Student: Which surface of the target does this binder cover? The target is the FKBP-type PPIase domain of trigger factor from *Corynebacterium glutamicum*, and the binder is a 63-residue minibinder.
Target sequence: GEFVTINITASIDGEKIEEATTEGLSYEIGSDDLIDGLDKALIGAKKDETVEFTSELANGEHKGKEAQISVEITATKQRELP
Starting binder, our first template: MSEEQIMRRVALRVGRRYGERMGKKHLVRMLRGASYPQWRSLIYLMPIELADEIMRDLRREMQ

Tutor: It covers a mostly greasy patch with charged and polar edges. On the target, Ile8, Ala20, Leu25, Leu34, Ile35 and Ala58 offer hydrophobic surface, while Asp32, Asp33, Asn59 and Lys63 lie among or beside them. The binder's second, third and fourth helices do the covering. In the third, Tyr44 and Leu45 also pair backbone to backbone with the target's Ala58 and Ile35. Keep in mind that both the structures and the binding effects we discuss are computed from structure-based predictions; none has been measured.

Student: Let me start in the binder's second helix, where Met30 lies against the target's Asp33 and Leu34. I'd welcome your opinion on whether phenylalanine in place of Met30 pushes the affinity up or down.

Tutor: Up, according to the prediction, so the template now carries Phe30. The new ring still meets Asp33 and Leu34 and also reaches the target's Leu25 and Tyr27. A likely reason is that a flat, greasy aromatic ring suits this largely hydrophobic spot.

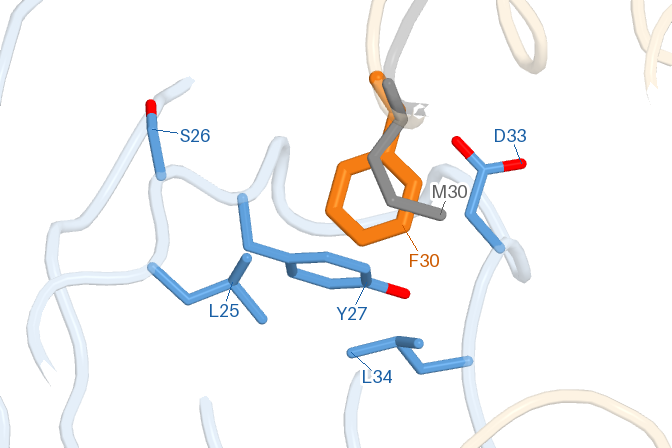
Close-up of phenylalanine in place of Met30, with the old side chain gray, the new one orange and the target's Leu25, Ser26, Tyr27, Asp33 and Leu34 blue. Here and below, any dashes link polar atoms that lie close in one sampled model; some don't hold up in repeat predictions, and the text doesn't count them.

Student: Next, the third helix. The binder's Leu45 sits against the target's Ile8 and Ala20, and its backbone bonds to that of Ile35. What does alanine in place of Leu45 do to binding?

Tutor: It weakens binding, the model predicts, so this candidate is dropped. Ala45 touches only Ile35, and the backbone hydrogen bond there is lost. Alanine is probably too small to fill the space leucine occupied.

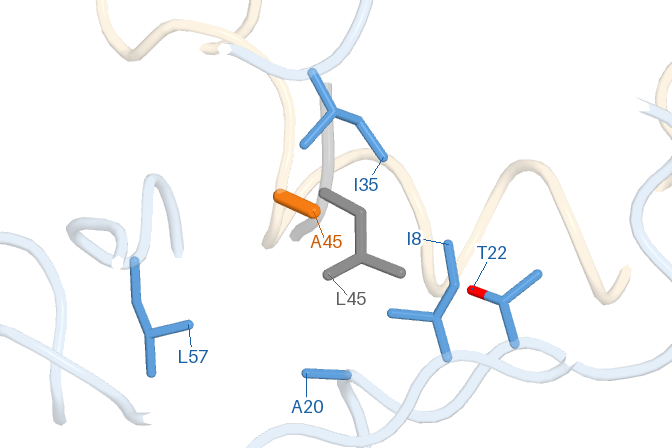
Close-up of alanine in place of Leu45, with the target's Ile8, Ala20, Thr22, Ile35 and Leu57.

Student: Arg40, also in the third helix, only grazes the target's Glu19. Is lysine in place of Arg40 a neutral change as far as binding goes?

Tutor: Yes, neutral by prediction, and the template stays as it was. Lys40 makes the same marginal contact with Glu19. The swap keeps the positive charge, which may be why little changes.

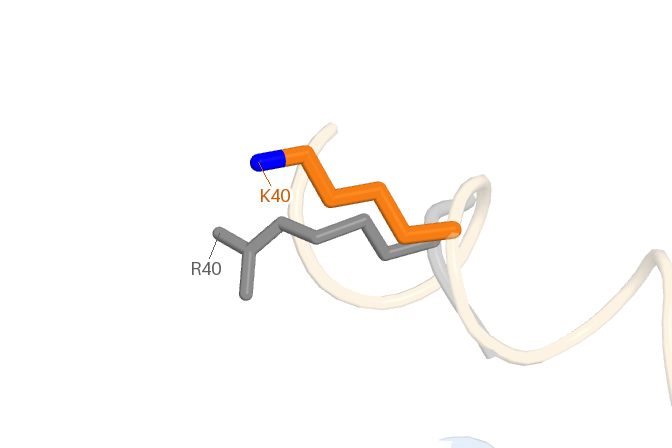
Close-up of lysine in place of Arg40, where no target residue is close enough to be drawn.

Student: Now a residue away from the interface. Ala11, in the binder's first helix, has no steady contact with the target. Can I order phenylalanine in place of Ala11 without worrying about losing binding?

Tutor: Yes, binding is predicted to improve, and the template now carries Phe11 as well as Phe30. Phe11 doesn't settle against the target either. A few contacts appear elsewhere, such as the binder's Met55 against the target's Asn59, but they don't establish why the candidate does better.

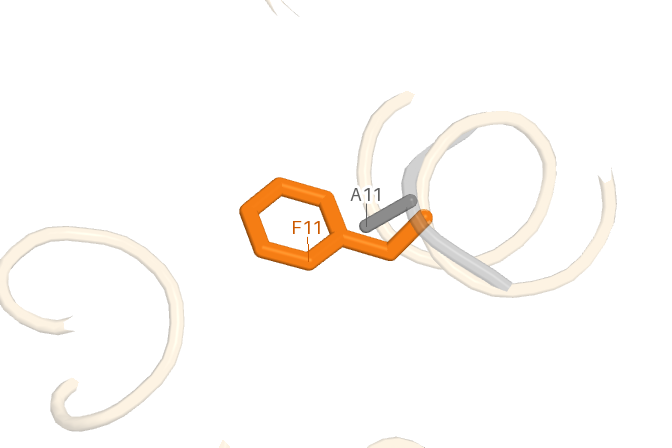
Close-up of phenylalanine in place of Ala11, where no target residue is close enough to be drawn.

Student: Lys24 is in the loop before the second helix, and its side chain hydrogen-bonds to the backbone of the target's Asp32. Would leucine in place of Lys24 push the affinity up or down?

Tutor: Neither direction, it seems from the prediction, so the template keeps Lys24. Leu24 gives up the hydrogen bond but rests against Asp32 instead. Perhaps that greasy contact makes up for the lost polar one.

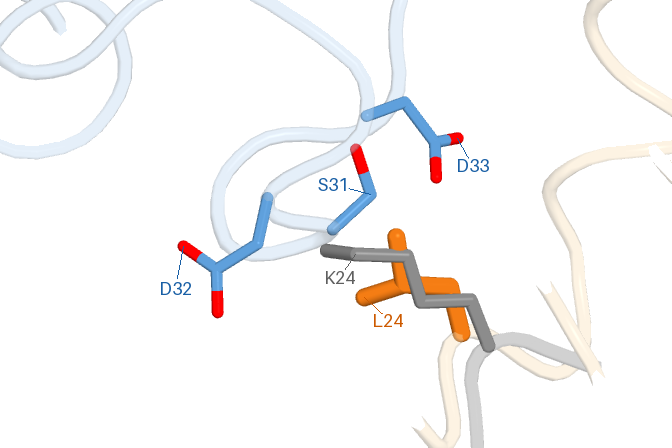
Close-up of leucine in place of Lys24, with the target's Ser31, Asp32 and Asp33.

Student: Back to Leu45, which still touches the target's Ile8 and Ala20 and pairs with the backbone of Ile35. What does lysine in place of Leu45 do to binding?

Tutor: It is expected to weaken it, so Leu45 stays. Lys45 is far from idle: it touches Ile8 and Ile35 and hydrogen-bonds to Thr22 and the backbone of Ala20. Still, the backbone pairing with Ile35 is gone, and a charged side chain is probably a poor match for such greasy surroundings.

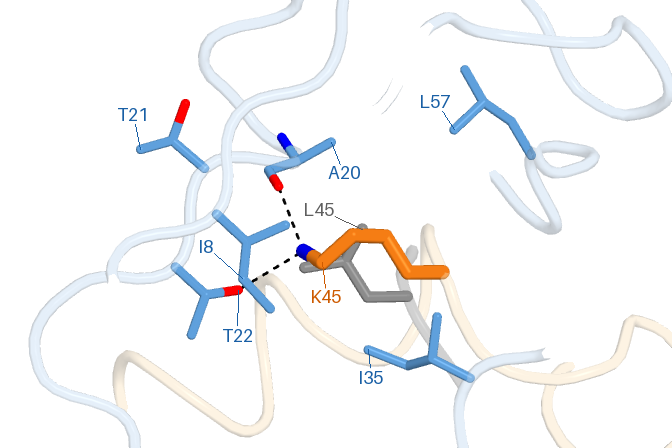
Close-up of lysine in place of Leu45, with the target's Ile8, Ala20, Thr21, Thr22, Ile35 and Leu57.

Student: In the fourth helix, the binder's Asp52 forms a salt bridge with the target's Lys63. Is lysine in place of Asp52 a neutral change as far as binding goes?

Tutor: No, it's detrimental by prediction, and the template is unchanged. The salt bridge disappears, leaving Lys52 with only slight contact with Lys63. Two positive charges near each other would be expected to repel.

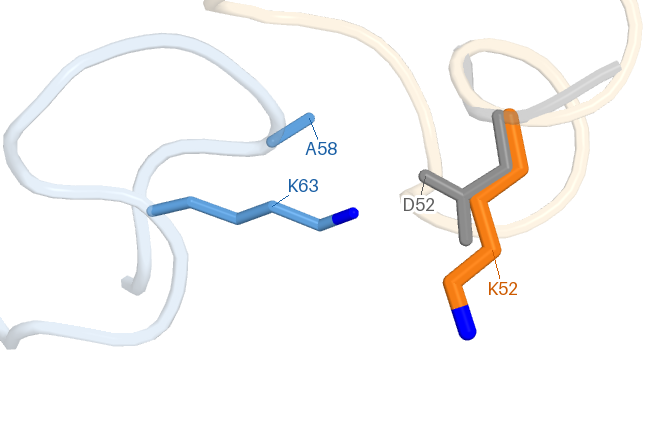
Close-up of lysine in place of Asp52, with the target's Ala58 and Lys63.

Student: One position earlier, Ala51 rests against the target's Ala58. Can I order glycine in place of Ala51 without worrying about losing binding?

Tutor: No, binding likely drops, going by the prediction, so Ala51 remains. Gly51 loses Ala58 and only brushes Asn59. Glycine has no side chain to offer, so even alanine's small greasy contact is probably worth having.

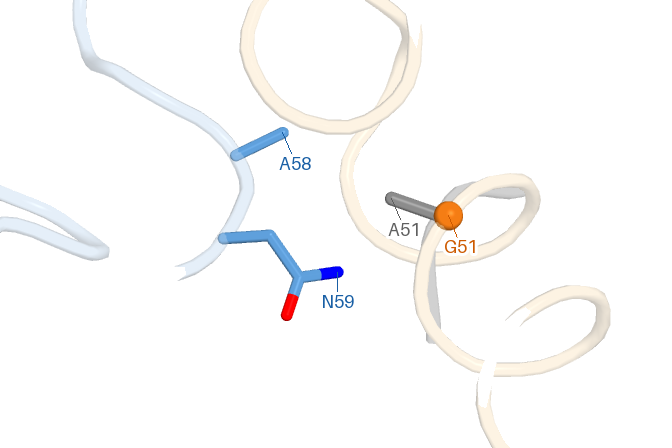
Close-up of glycine in place of Ala51, with the target's Ala58 and Asn59.

Student: Ile48, at the start of that helix, sits against the target's Ala58 and Lys63. I'd like your view on threonine in place of Ile48: is the affinity pushed up or down?

Tutor: Neither, as far as the prediction can tell, and the template keeps Ile48. Thr48 has much weaker contact with the same two residues. The contacts alone would suggest a loss, so they don't explain why binding holds.

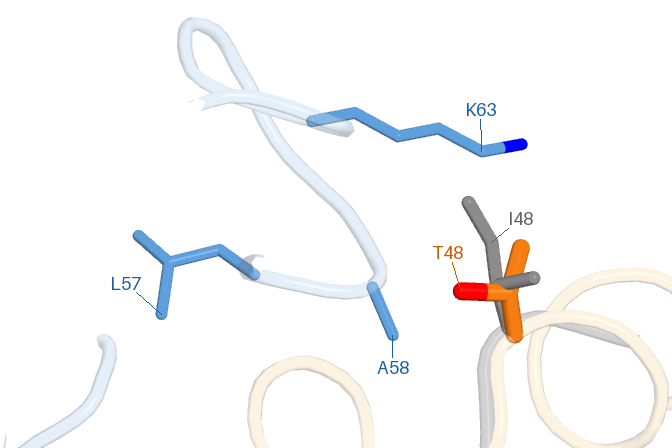
Close-up of threonine in place of Ile48, with the target's Leu57, Ala58 and Lys63.

Student: Let me return to Asp52 and its salt bridge with the target's Lys63. What does leucine in place of Asp52 do to binding?

Tutor: It weakens it in the model, so the aspartate stays. Leu52 makes only faint contact with Lys63. Unlike lysine, leucine brings no repelling charge, so losing the salt bridge may be costly by itself.

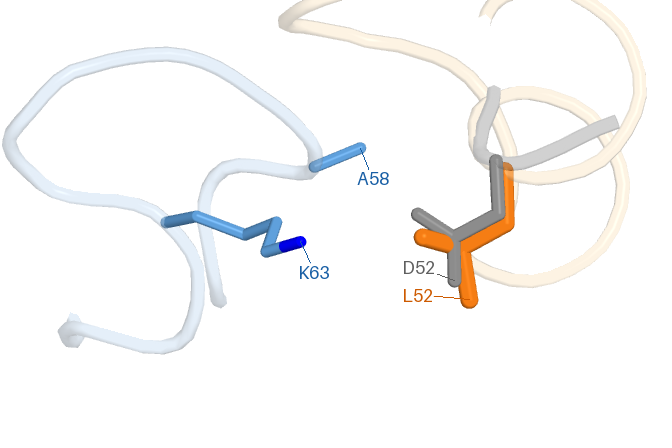
Close-up of leucine in place of Asp52, with the target's Ala58 and Lys63.

Student: In the second helix, Leu27 lies against the target's Asp33. Is arginine in place of Leu27 a neutral change as far as binding goes?

Tutor: No, it's strongly detrimental by prediction, and the template keeps Leu27. You might expect a positive charge to welcome Asp33, yet Arg27 finds no steady contact with the target. Phe30 also loses its contact with Leu25, and Met55 its contact with Asn59. Those losses fit the result, though they may not account for all of it.

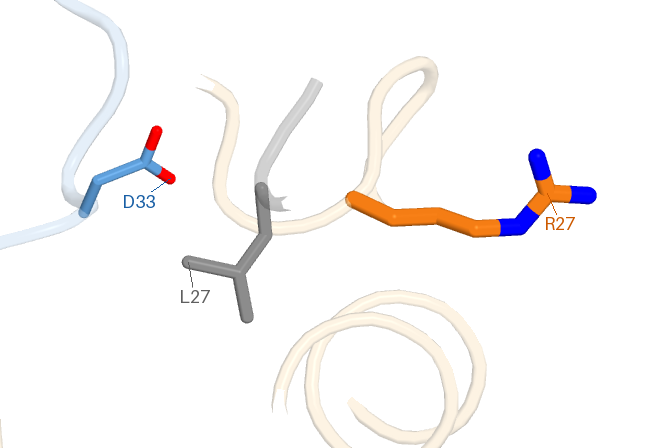
Close-up of arginine in place of Leu27, with the target's Asp33.

Student: Met55, in the fourth helix, touches the target's Asn59. Can I order asparagine in place of Met55 without worrying about losing binding?

Tutor: Yes, binding should hold steady, the prediction says, though with no gain the template retains Met55. Asn55 hydrogen-bonds to Asn59. One polar side chain meeting another plausibly offsets the lost methionine contact.

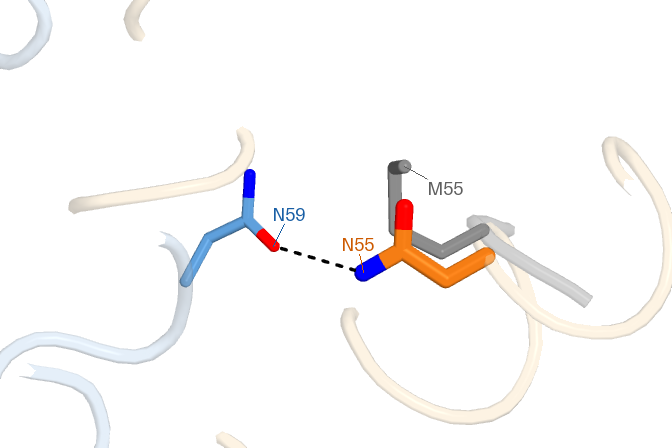
Close-up of asparagine in place of Met55, with the target's Asn59.

Student: What about a larger greasy residue at Leu27, which touches the target's Asp33? Does tryptophan in place of Leu27 push the affinity up or down?

Tutor: Down, by prediction, so Leu27 stays. Trp27 still touches Asp33, and Lys24 and His26 even gain contacts nearby. Leu45, however, loses its contact with Ala20. Tryptophan's bulk may disturb the fit, but the contacts don't settle it.

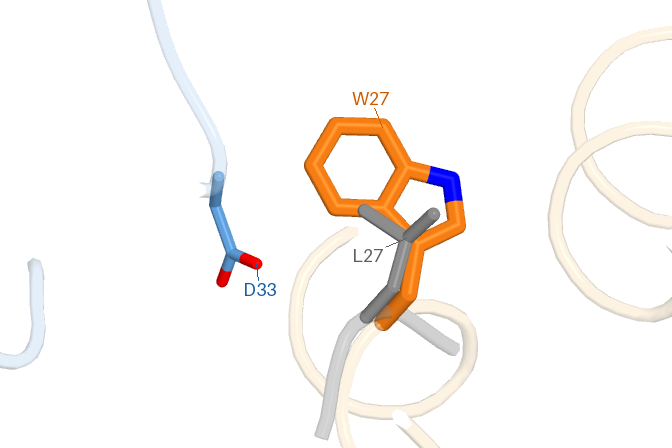
Close-up of tryptophan in place of Leu27, with the target's Asp33.

Student: The template's Phe30 touches the target's Leu25, Tyr27, Asp33 and Leu34. What does tyrosine in place of Phe30 do to binding?

Tutor: It weakens binding in the prediction, and the template keeps Phe30. Tyr30 holds on to Leu25 and Leu34 but loses Tyr27 and Asp33. Tyrosine is still aromatic, so the likely culprit is its added polar hydroxyl in a mainly greasy spot.

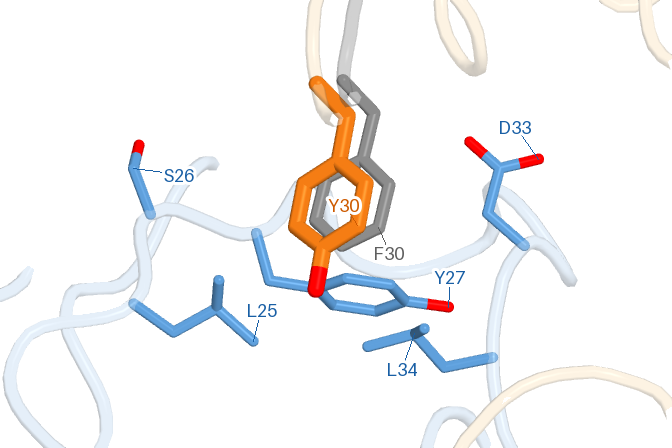
Close-up of tyrosine in place of Phe30, with the target's Leu25, Ser26, Tyr27, Asp33 and Leu34.

Student: In the third helix, Ile43 sits against the target's Asn59. Is leucine in place of Ile43 neutral for binding?

Tutor: Yes, neutral by prediction, so the template is unchanged. Leu43 keeps the contact with Asn59. The two side chains are equal in size and similarly greasy, which probably explains the tie.

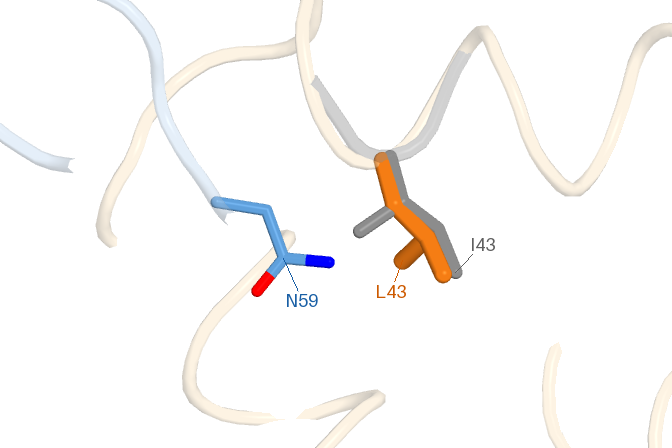
Close-up of leucine in place of Ile43, with the target's Asn59.

Student: Gln38 touches the target's Thr22 and Leu25, and its side chain hydrogen-bonds to the backbone of Glu23 and Gly24. Can I order histidine in place of Gln38 without worrying about losing binding?

Tutor: Yes, binding is predicted to hold steady, and the template keeps Gln38. His38 still touches Thr22 and Leu25 but makes neither hydrogen bond. The retained contacts may be enough here.

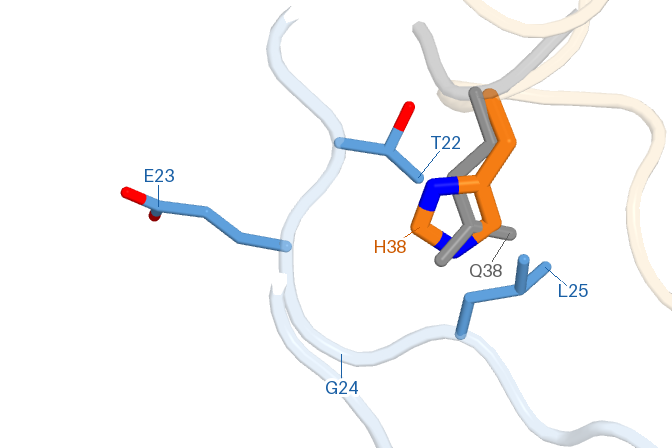
Close-up of histidine in place of Gln38, with the target's Thr22, Glu23, Gly24 and Leu25.

Student: Trp39 is in the third helix but has no steady contact with the target. I'd welcome your opinion on leucine in place of Trp39: affinity up or down?

Tutor: Up, and by a large margin in the prediction, so Leu39 joins the template. Leu39 makes no steady contact with the target either, so the interface doesn't explain the gain.

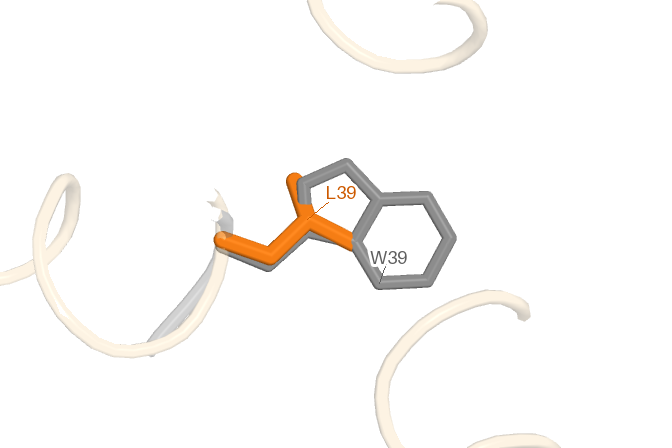
Close-up of leucine in place of Trp39, where no target residue is close enough to be drawn.

Student: So which candidate is the overall best?

Tutor: This one, carrying Phe11, Phe30 and Leu39, and predicted to bind far better than the starting binder.
Final binder: MSEEQIMRRVFLRVGRRYGERMGKKHLVRFLRGASYPQLRSLIYLMPIELADEIMRDLRREMQ

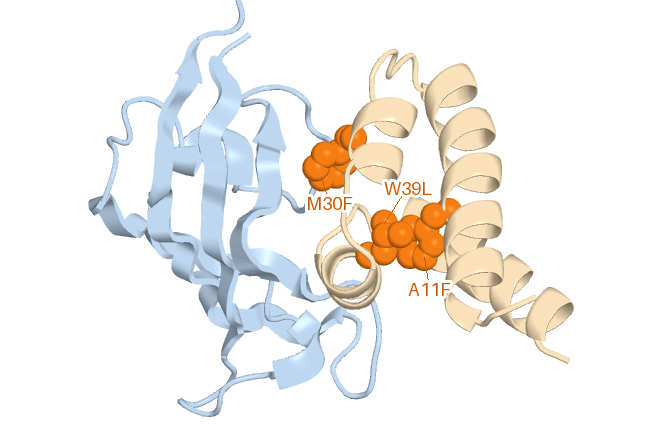
The whole final complex, with the target pale blue, the binder pale orange and the side chains that differ from the start as orange spheres.

Student: What does this target want from a binder, then?

Tutor: The predictions favor a greasy core with a well-placed charge at its edge. At position 30 they favor phenylalanine, over both methionine and the more polar tyrosine, against the target's Leu25, Tyr27, Asp33 and Leu34. At 45 they favor leucine beside Ile8 and Ala20; avoid shrinking it to alanine or charging it with lysine. Leucine also does best at 27, where arginine is much worse and tryptophan worse, though the reason is less certain.

In the fourth helix, they favor aspartate at 52 to pair with Lys63, and alanine rather than glycine at 51 against Ala58. Positions 24, 38, 40, 43, 48 and 55 each tolerated the one swap tried, which doesn't mean they would accept anything. Ser41, Leu42, Tyr44 and Pro47 also touch the target, but no swap tested them.

Finally, look beyond the interface. Phenylalanine at 11 and leucine at 39 are both favored without steady contact with the target, and why they help remains open.